Client: Which surface of the target does my nanobody cover? The target is a DUF7668 domain-containing protein from Bacillales.

Target sequence: METKYKIKLLLRETILDLVKGDFINIQEKLQNGLTINDLREELSLWGTLTVPPDAAYENVAFYKYNDGSGYSLEFELWIDNQSSDLTLSCEALLDENQKIVSFTIENLHVL

Starting nanobody: QVQLVESGGGSVQAGGSLRLSCAASGQTDNTLAYGWFRQAPGKEREGVAALKTILEGKYYADSVKGRFTVSLDNAKNTVYLQMNSLKPEDTALYYCAAVDPYSDDVLPPESYNYWGQGTQVTVSA

The two are predicted to dock like this:
Amino acid sequence: METKYKIKLLLRETILDLVKGDFINIQEKLQNGLTINDLREELSLWGTLTVPPDAAYENVAFYKYNDGSGYSLEFELWIDNQSSDLTLSCEALLDENQKIVSFTIENLHVL
Amino acid sequence: QVQLVESGGGSVQAGGSLRLSCAASGQTDNTLAYGWFRQAPGKEREGVAALKTILEGKYYADSVKGRFTVSLDNAKNTVYLQMNSLKPEDTALYYCAAVDPYSDDVLPPESYNYWGQGTQVTVSA
Repeated sequence: METKYKIKLLLRETILDLVKGDFINIQEKLQNGLTINDLREELSLWGTLTVPPDAAYENVAFYKYNDGSGYSLEFELWIDNQSSDLTLSCEALLDENQKIVSFTIENLHVL
Repeated sequence: QVQLVESGGGSVQAGGSLRLSCAASGQTDNTLAYGWFRQAPGKEREGVAALKTILEGKYYADSVKGRFTVSLDNAKNTVYLQMNSLKPEDTALYYCAAVDPYSDDVLPPESYNYWGQGTQVTVSA
């Protein structure tokens, strides 16, 4: 299984947790001082977060770190069953064997 | 395609231990999670333990926490269920199950795509 495909599966799991409001699982992934309340406040400004179509995950933007330690990624969230400019930024870190060792939420913003 | 074959079932007295094995073959690199399920006569199939494969997470039913341990040996493509402090209530047919990466939901039991044939565990008082 390709590493980017595994990262997309982790992203999908995270998006589904956000849609369900399962913030216990989300709390473990938060970085850069981002809080559950920050996510709730931003999401509430946009409408109802909805499950993206599977094809939306073909549009994930990946940015590989120069030292090979991982990827940053950007994914546009779906609000009221439509894609939006509200973007979830995540990070996947890899070990020397290209195994994923962490997946975190870095930001929620408009690009 | 993933094929699953359970082994290690048997009869044991209450307080005893058993280790179940689930040999996975085929396209095992695509498996997102493995689960152990059990079904006693006259009861619904229930989840016992599960293990995520990309970032390790282990999950247990409340009835088995502290007594059962799930693990994966990647070199052998084998999932284990170590069952300690067994009780008569643990008597059941135990199934191994796996989730295909093309499934929409990777954690609930109803999302599991591949199932073994089961191995019987009988715990006598």

Consultant: It covers the target's first helix and a stretch near the C-terminus. With each chain numbered sequentially, not by an antibody scheme, binder L32 in CDR1 rests on target L9. In CDR2, K52 forms a salt bridge with target E13, I54 lies against target K6, L9 and L10, and L55 against target L10 and I100 through F103. All structures here are computed, and every verdict on binding is a prediction from them, not a measurement.

Client: Take the starting design as the current lead. My colleague thinks S103W binds more poorly. Is that so?

Consultant: Yes, binding is predicted to weaken. Binder S103 in CDR3 has no lasting contact with the target, and with tryptophan the complex cannot be placed reliably. The large ring may be hard to accommodate.

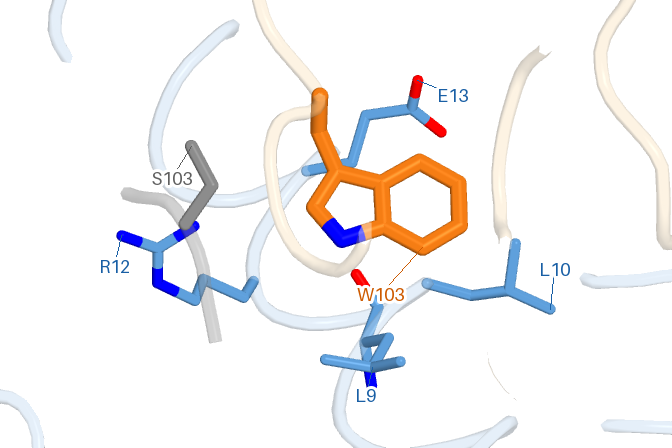
S103W laid onto the earlier pose near target L9, L10, R12 and E13, with the old side chain gray, the new one orange and target residues blue. Throughout, dashed lines are the polar contacts of just the one model drawn; the text goes by what most predictions agree on, which may be fewer bonds.

Client: What does G57R do to binding?

Consultant: It greatly strengthens predicted binding. The CDR2 glycine makes no stable contact, whereas arginine lies against target E13 and N25 and forms salt bridges with E13, D17 and D22. That acidic cluster probably outweighs repulsion from nearby target K29. Binder Y59 also gains a hydrogen bond to target E13, while binder Y102 and D104 settle against target R12 and L16, respectively. This mutant becomes the current lead.

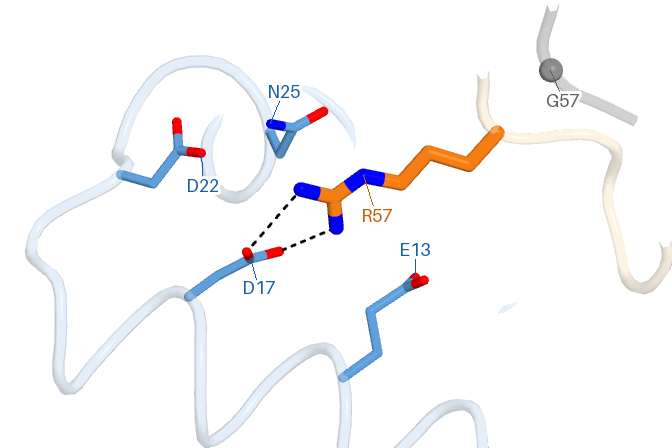
G57R with target E13, D17, D22 and N25.

Client: Does P108K bring about stronger binding than the current lead's?

Consultant: No, predicted binding weakens sharply. Neither side chain at this CDR3 position keeps hold of the target, so contacts offer no explanation. Proline's rigid ring may help shape the loop.

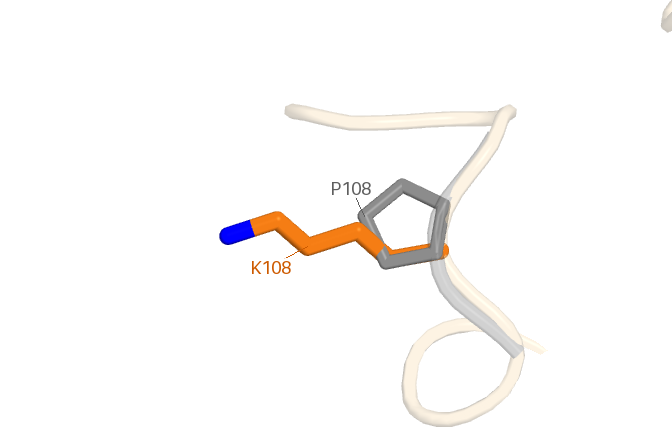
P108K, with no target residue near enough to be drawn.

Client: Would the D104M mutant bind less well than the current lead?

Consultant: Yes, less well, by prediction. Binder D104 in CDR3 pairs with target R12 and touches L16. Methionine lies against target E13, L16 and D17 but has no charge to offer R12. Binder R57 also loses its bridges to target D17 and D22. New bridges, from binder R57 to target E28 and binder E56 to target K99, apparently fail to compensate.

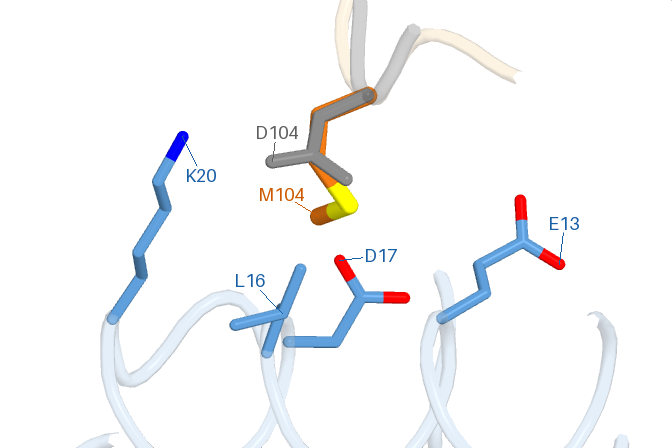
D104M with target E13, L16, D17 and K20, the old binder laid onto the new pose.

Client: By your best estimate, does N30V strengthen, weaken or preserve binding?

Consultant: It weakens it greatly, by this estimate. Binder N30 in CDR1 only grazes target M1, and valine loses that touch, which hardly explains so large a drop. However, binder R57 also loses its bridges to target D17 and D22, so the effect may be indirect, with the branched, nonpolar side chain altering how the loops sit.

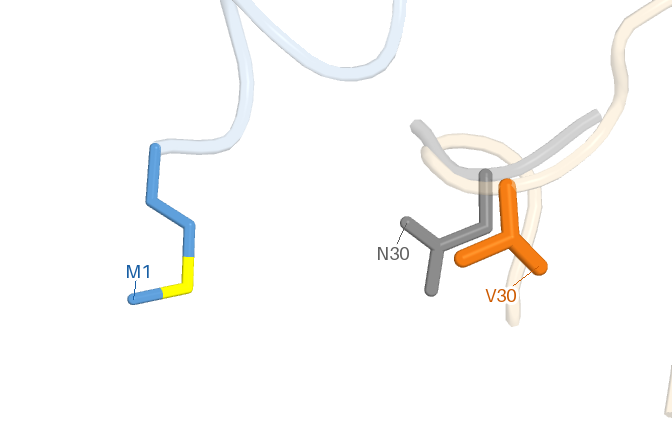
N30V with target M1.

Client: Is the D104S mutant a stronger binder than the current lead?

Consultant: No, it is predicted to be far weaker. Serine trades the contacts with target R12 and L16 for a hydrogen bond to target K20. The binder shifts, and its R57 comes off target E13. Both replacements of D104 forfeit the R12 bridge, suggesting that the negative charge helps anchor the pose.

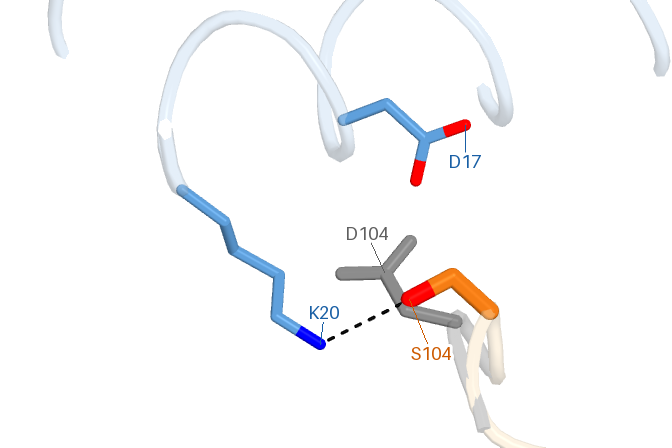
D104S with target D17 and K20, the old binder laid onto the new pose.

Client: My colleague suspects that Y59A binds more poorly than the current lead. What is your opinion?

Consultant: The prediction agrees, by a wide margin. Binder Y59 in CDR2 hydrogen-bonds to target E13, which alanine cannot do. Binder R57 loses its bridges to target D17 and D22 too, so the tyrosine may help position that arginine.

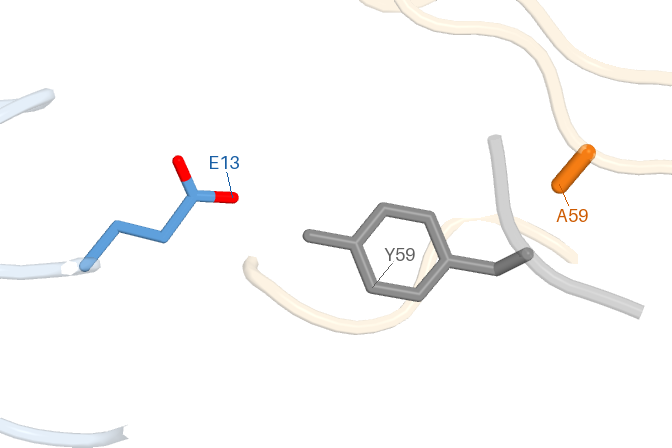
Y59A with target E13.

Client: What happens to binding with K52V?

Consultant: Predicted binding falls steeply, and no dependable pose emerges. Binder K52 in CDR2 forms a salt bridge with target E13. Valine is short and uncharged, so it probably leaves that carboxylate without an important partner.

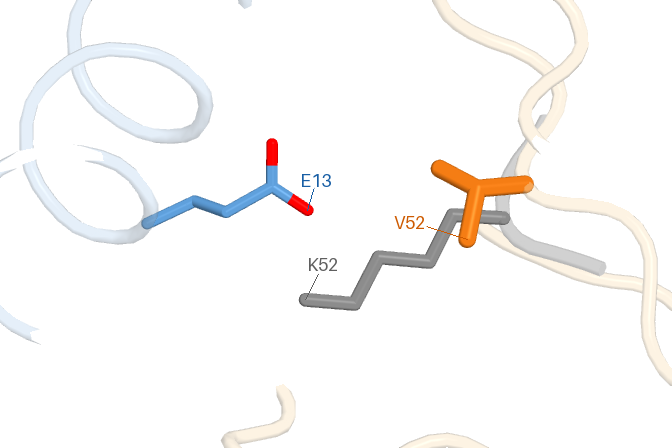
K52V with target E13.

Client: Does L55T give stronger binding than the current lead?

Consultant: No, modelled binding is much weaker. Binder L55 in CDR2 spans target L10, I100, V101 and S102. Threonine touches only target L10 and E13, and binder D104 leaves target L16. The smaller, more polar side chain seems unable to fill this largely hydrophobic site.

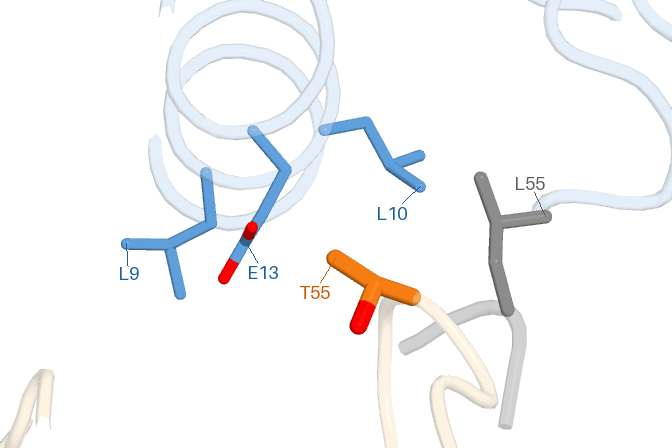
L55T with target L9, L10 and E13, the old binder laid onto the new pose.

Client: Would I54L bind less well than the current lead?

Consultant: No, it is predicted to bind far better. In CDR2, isoleucine touches target K6, L9, L10 and I100, and leucine keeps all but I100, so no added contact explains the gain. Leucine branches farther from the backbone and may fit the helix more comfortably. The current lead now carries G57R+I54L.

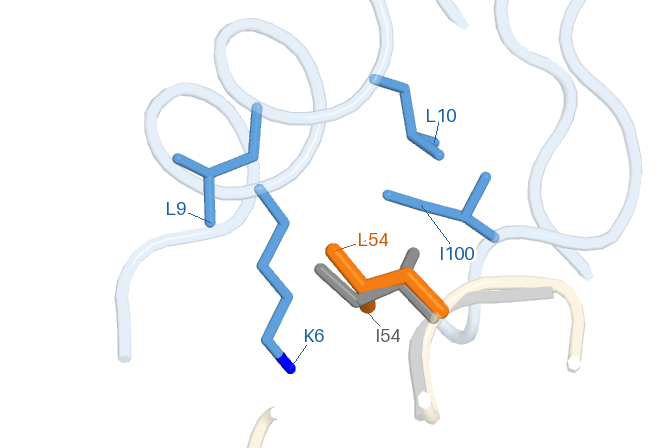
I54L with target K6, L9, L10 and I100.

Client: Would you estimate that Y102W strengthens, weakens or preserves binding?

Consultant: It weakens it, by this estimate. Binder Y102 in CDR3 rests on target L9 and R12. Tryptophan keeps L9 but exchanges R12 for E13. An aromatic ring can lie favorably along an arginine, and tyrosine's size may suit that arrangement better.

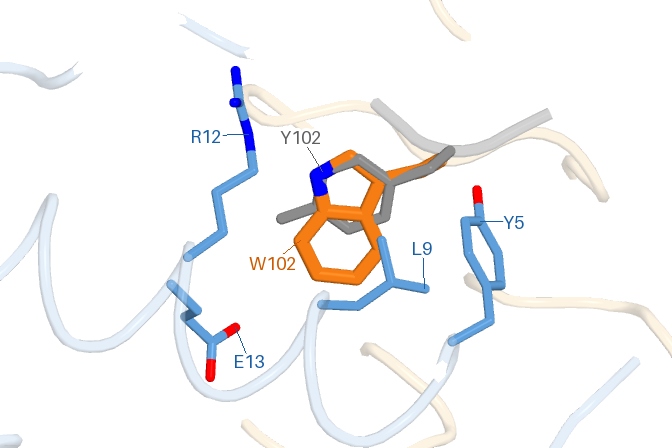
Y102W with target Y5, L9, R12 and E13.

Client: Is R57K a stronger binder than the current lead?

Consultant: No, far weaker in the prediction. Lysine hydrogen-bonds to target N25 but loses arginine's bridges to target E13, D17 and D22, although binder E56 gains one to target K99. Charge alone seems insufficient: arginine's broad guanidinium group can engage several carboxylates at once.

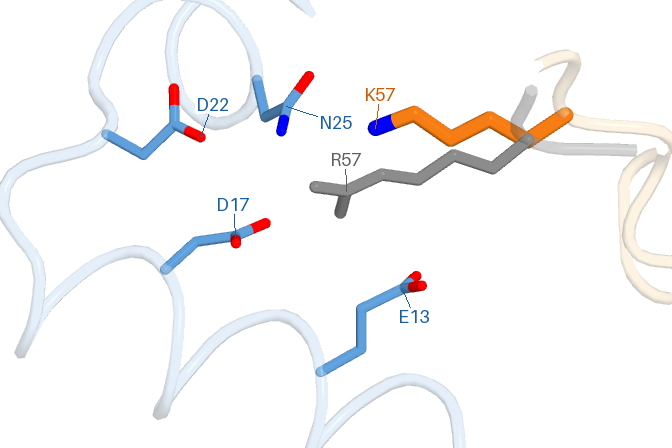
R57K with target E13, D17, D22 and N25.

Client: Is my colleague right that L32F binds more poorly than the current lead?

Consultant: Yes, weaker binding is predicted. Binder L32 in CDR1 touches target M1 and L9, while phenylalanine retains only L9. Both are hydrophobic, so the flat ring's shape is the likely difficulty.

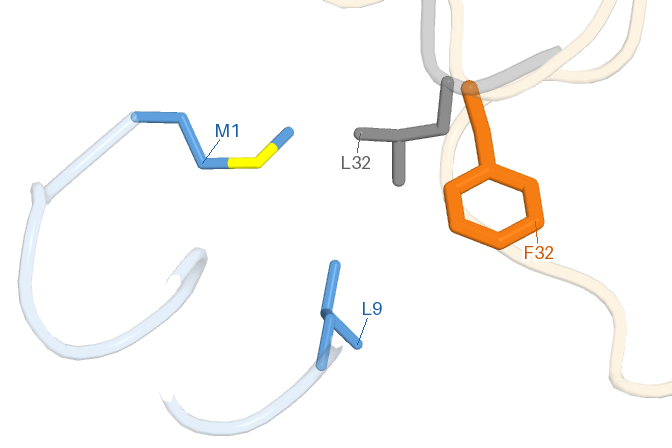
L32F with target M1 and L9.

Client: What does N30D do to binding?

Consultant: Nothing notable; predicted binding holds steady. Aspartate touches target M1 just as asparagine does in the current lead. Given the valine result, a small polar side chain of this shape may matter more than charge. The current lead keeps N30.

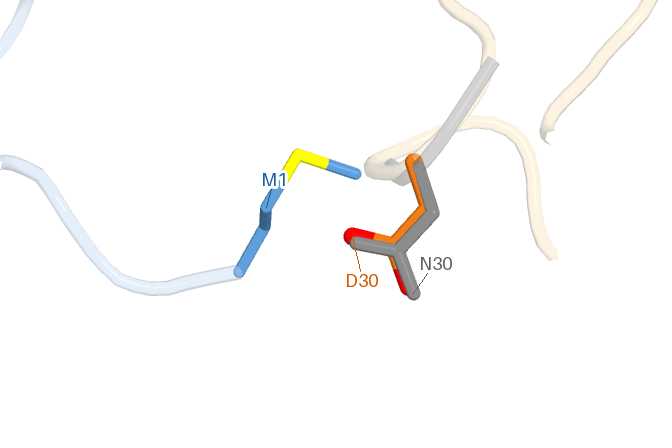
N30D with target M1.

Client: Does L55Y lead to stronger binding than the current lead's?

Consultant: No, predicted binding weakens greatly, and the binder's placement becomes uncertain. Leucine nestles among target L10, I100, V101 and S102, where tyrosine may be too bulky. Taken with threonine, this suggests a site that needs a medium-sized nonpolar side chain.

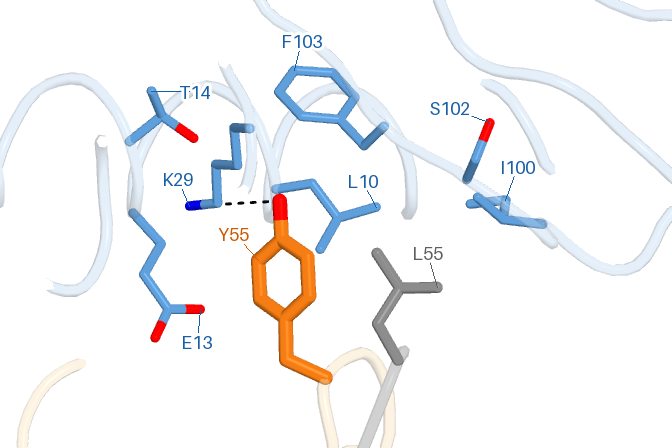
L55Y with target L10, E13, T14, K29, I100, S102 and F103.

Client: Would the Y102K mutant bind less well than the current lead?

Consultant: Yes, it is expected to bind less well. Tyrosine's contacts with target L9 and R12 disappear, and lysine finds no lasting substitute. It lacks the ring's flat surface, and R12 may repel its positive charge.

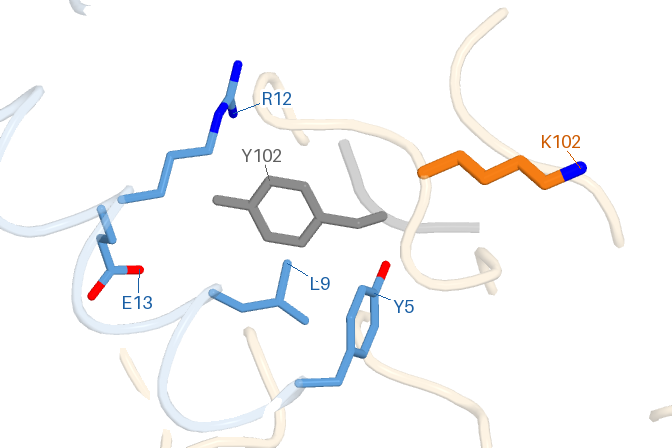
Y102K with target Y5, L9, R12 and E13.

Client: What is your estimate for R57Y: stronger, weaker or preserved binding?

Consultant: Much weaker, by this estimate, with no trustworthy pose. Neutral tyrosine cannot reproduce arginine's salt bridges with target E13, D17 and D22. As with lysine, losing that network is the likely cause.

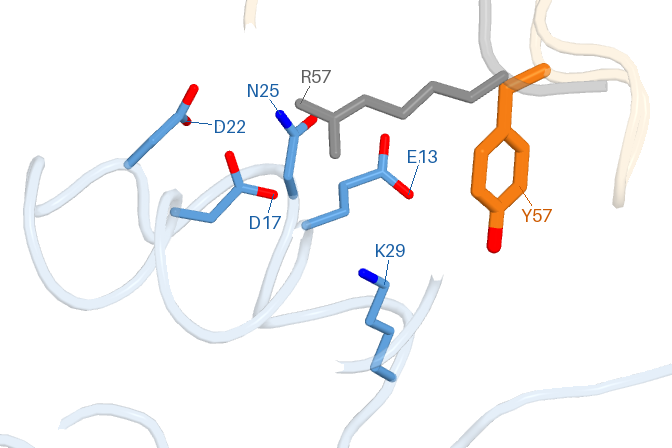
R57Y with target E13, D17, D22, N25 and K29.

Client: Is the L32R mutant a stronger binder than the current lead?

Consultant: No, it is predicted to be far weaker and has no reliable placement. Leucine meets the nonpolar side chains of target M1 and L9, probably poor surroundings for a long, charged arginine.

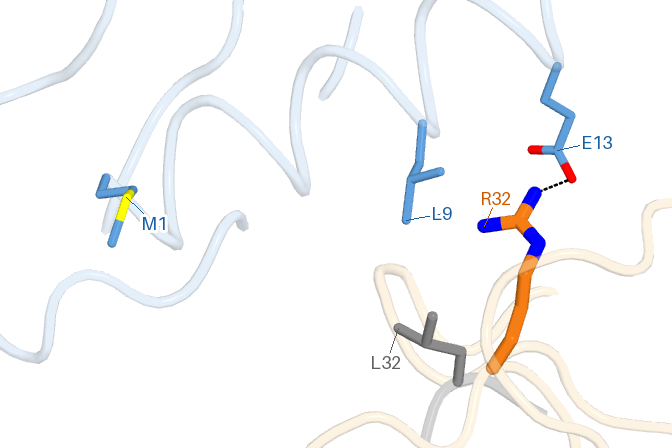
L32R with target M1, L9 and E13.

Client: Which design comes out best overall?

Consultant: G57R+I54L, which has a confidently modelled interface and is predicted to bind far better than the starting nanobody.

Its sequence: QVQLVESGGGSVQAGGSLRLSCAASGQTDNTLAYGWFRQAPGKEREGVAALKTLLERKYYADSVKGRFTVSLDNAKNTVYLQMNSLKPEDTALYYCAAVDPYSDDVLPPESYNYWGQGTQVTVSA

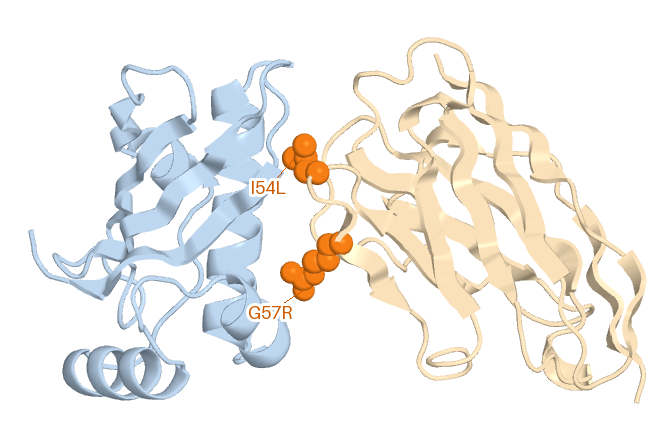
The whole final complex, target pale blue and binder pale orange, with the G57R+I54L side chains as orange spheres.

Client: So what does this target want from a binder?

Consultant: The predictions favor snug hydrophobic contacts beside a precise charge network. They favor leucine at binder positions 32, 54 and 55, together covering target M1, K6, L9, L10 and I100 through S102. On the acidic side, they favor binder K52 and Y59 engaging target E13, and arginine specifically at 57, spanning target E13, D17 and D22. In CDR3, they favor tyrosine at 102 against target L9 and R12, and aspartate at 104 pairing with R12. Binder position 30 accepts asparagine or aspartate.

They argue against larger rings at binder positions 32, 55 and 102, positive charge at 32 or 102, threonine at 55, valine at 30, and removing the charges at 52, 57 or 104 or the tyrosine at 59. Binder S103 and P108 also look best kept, since even residues without steady target contact can be costly to replace.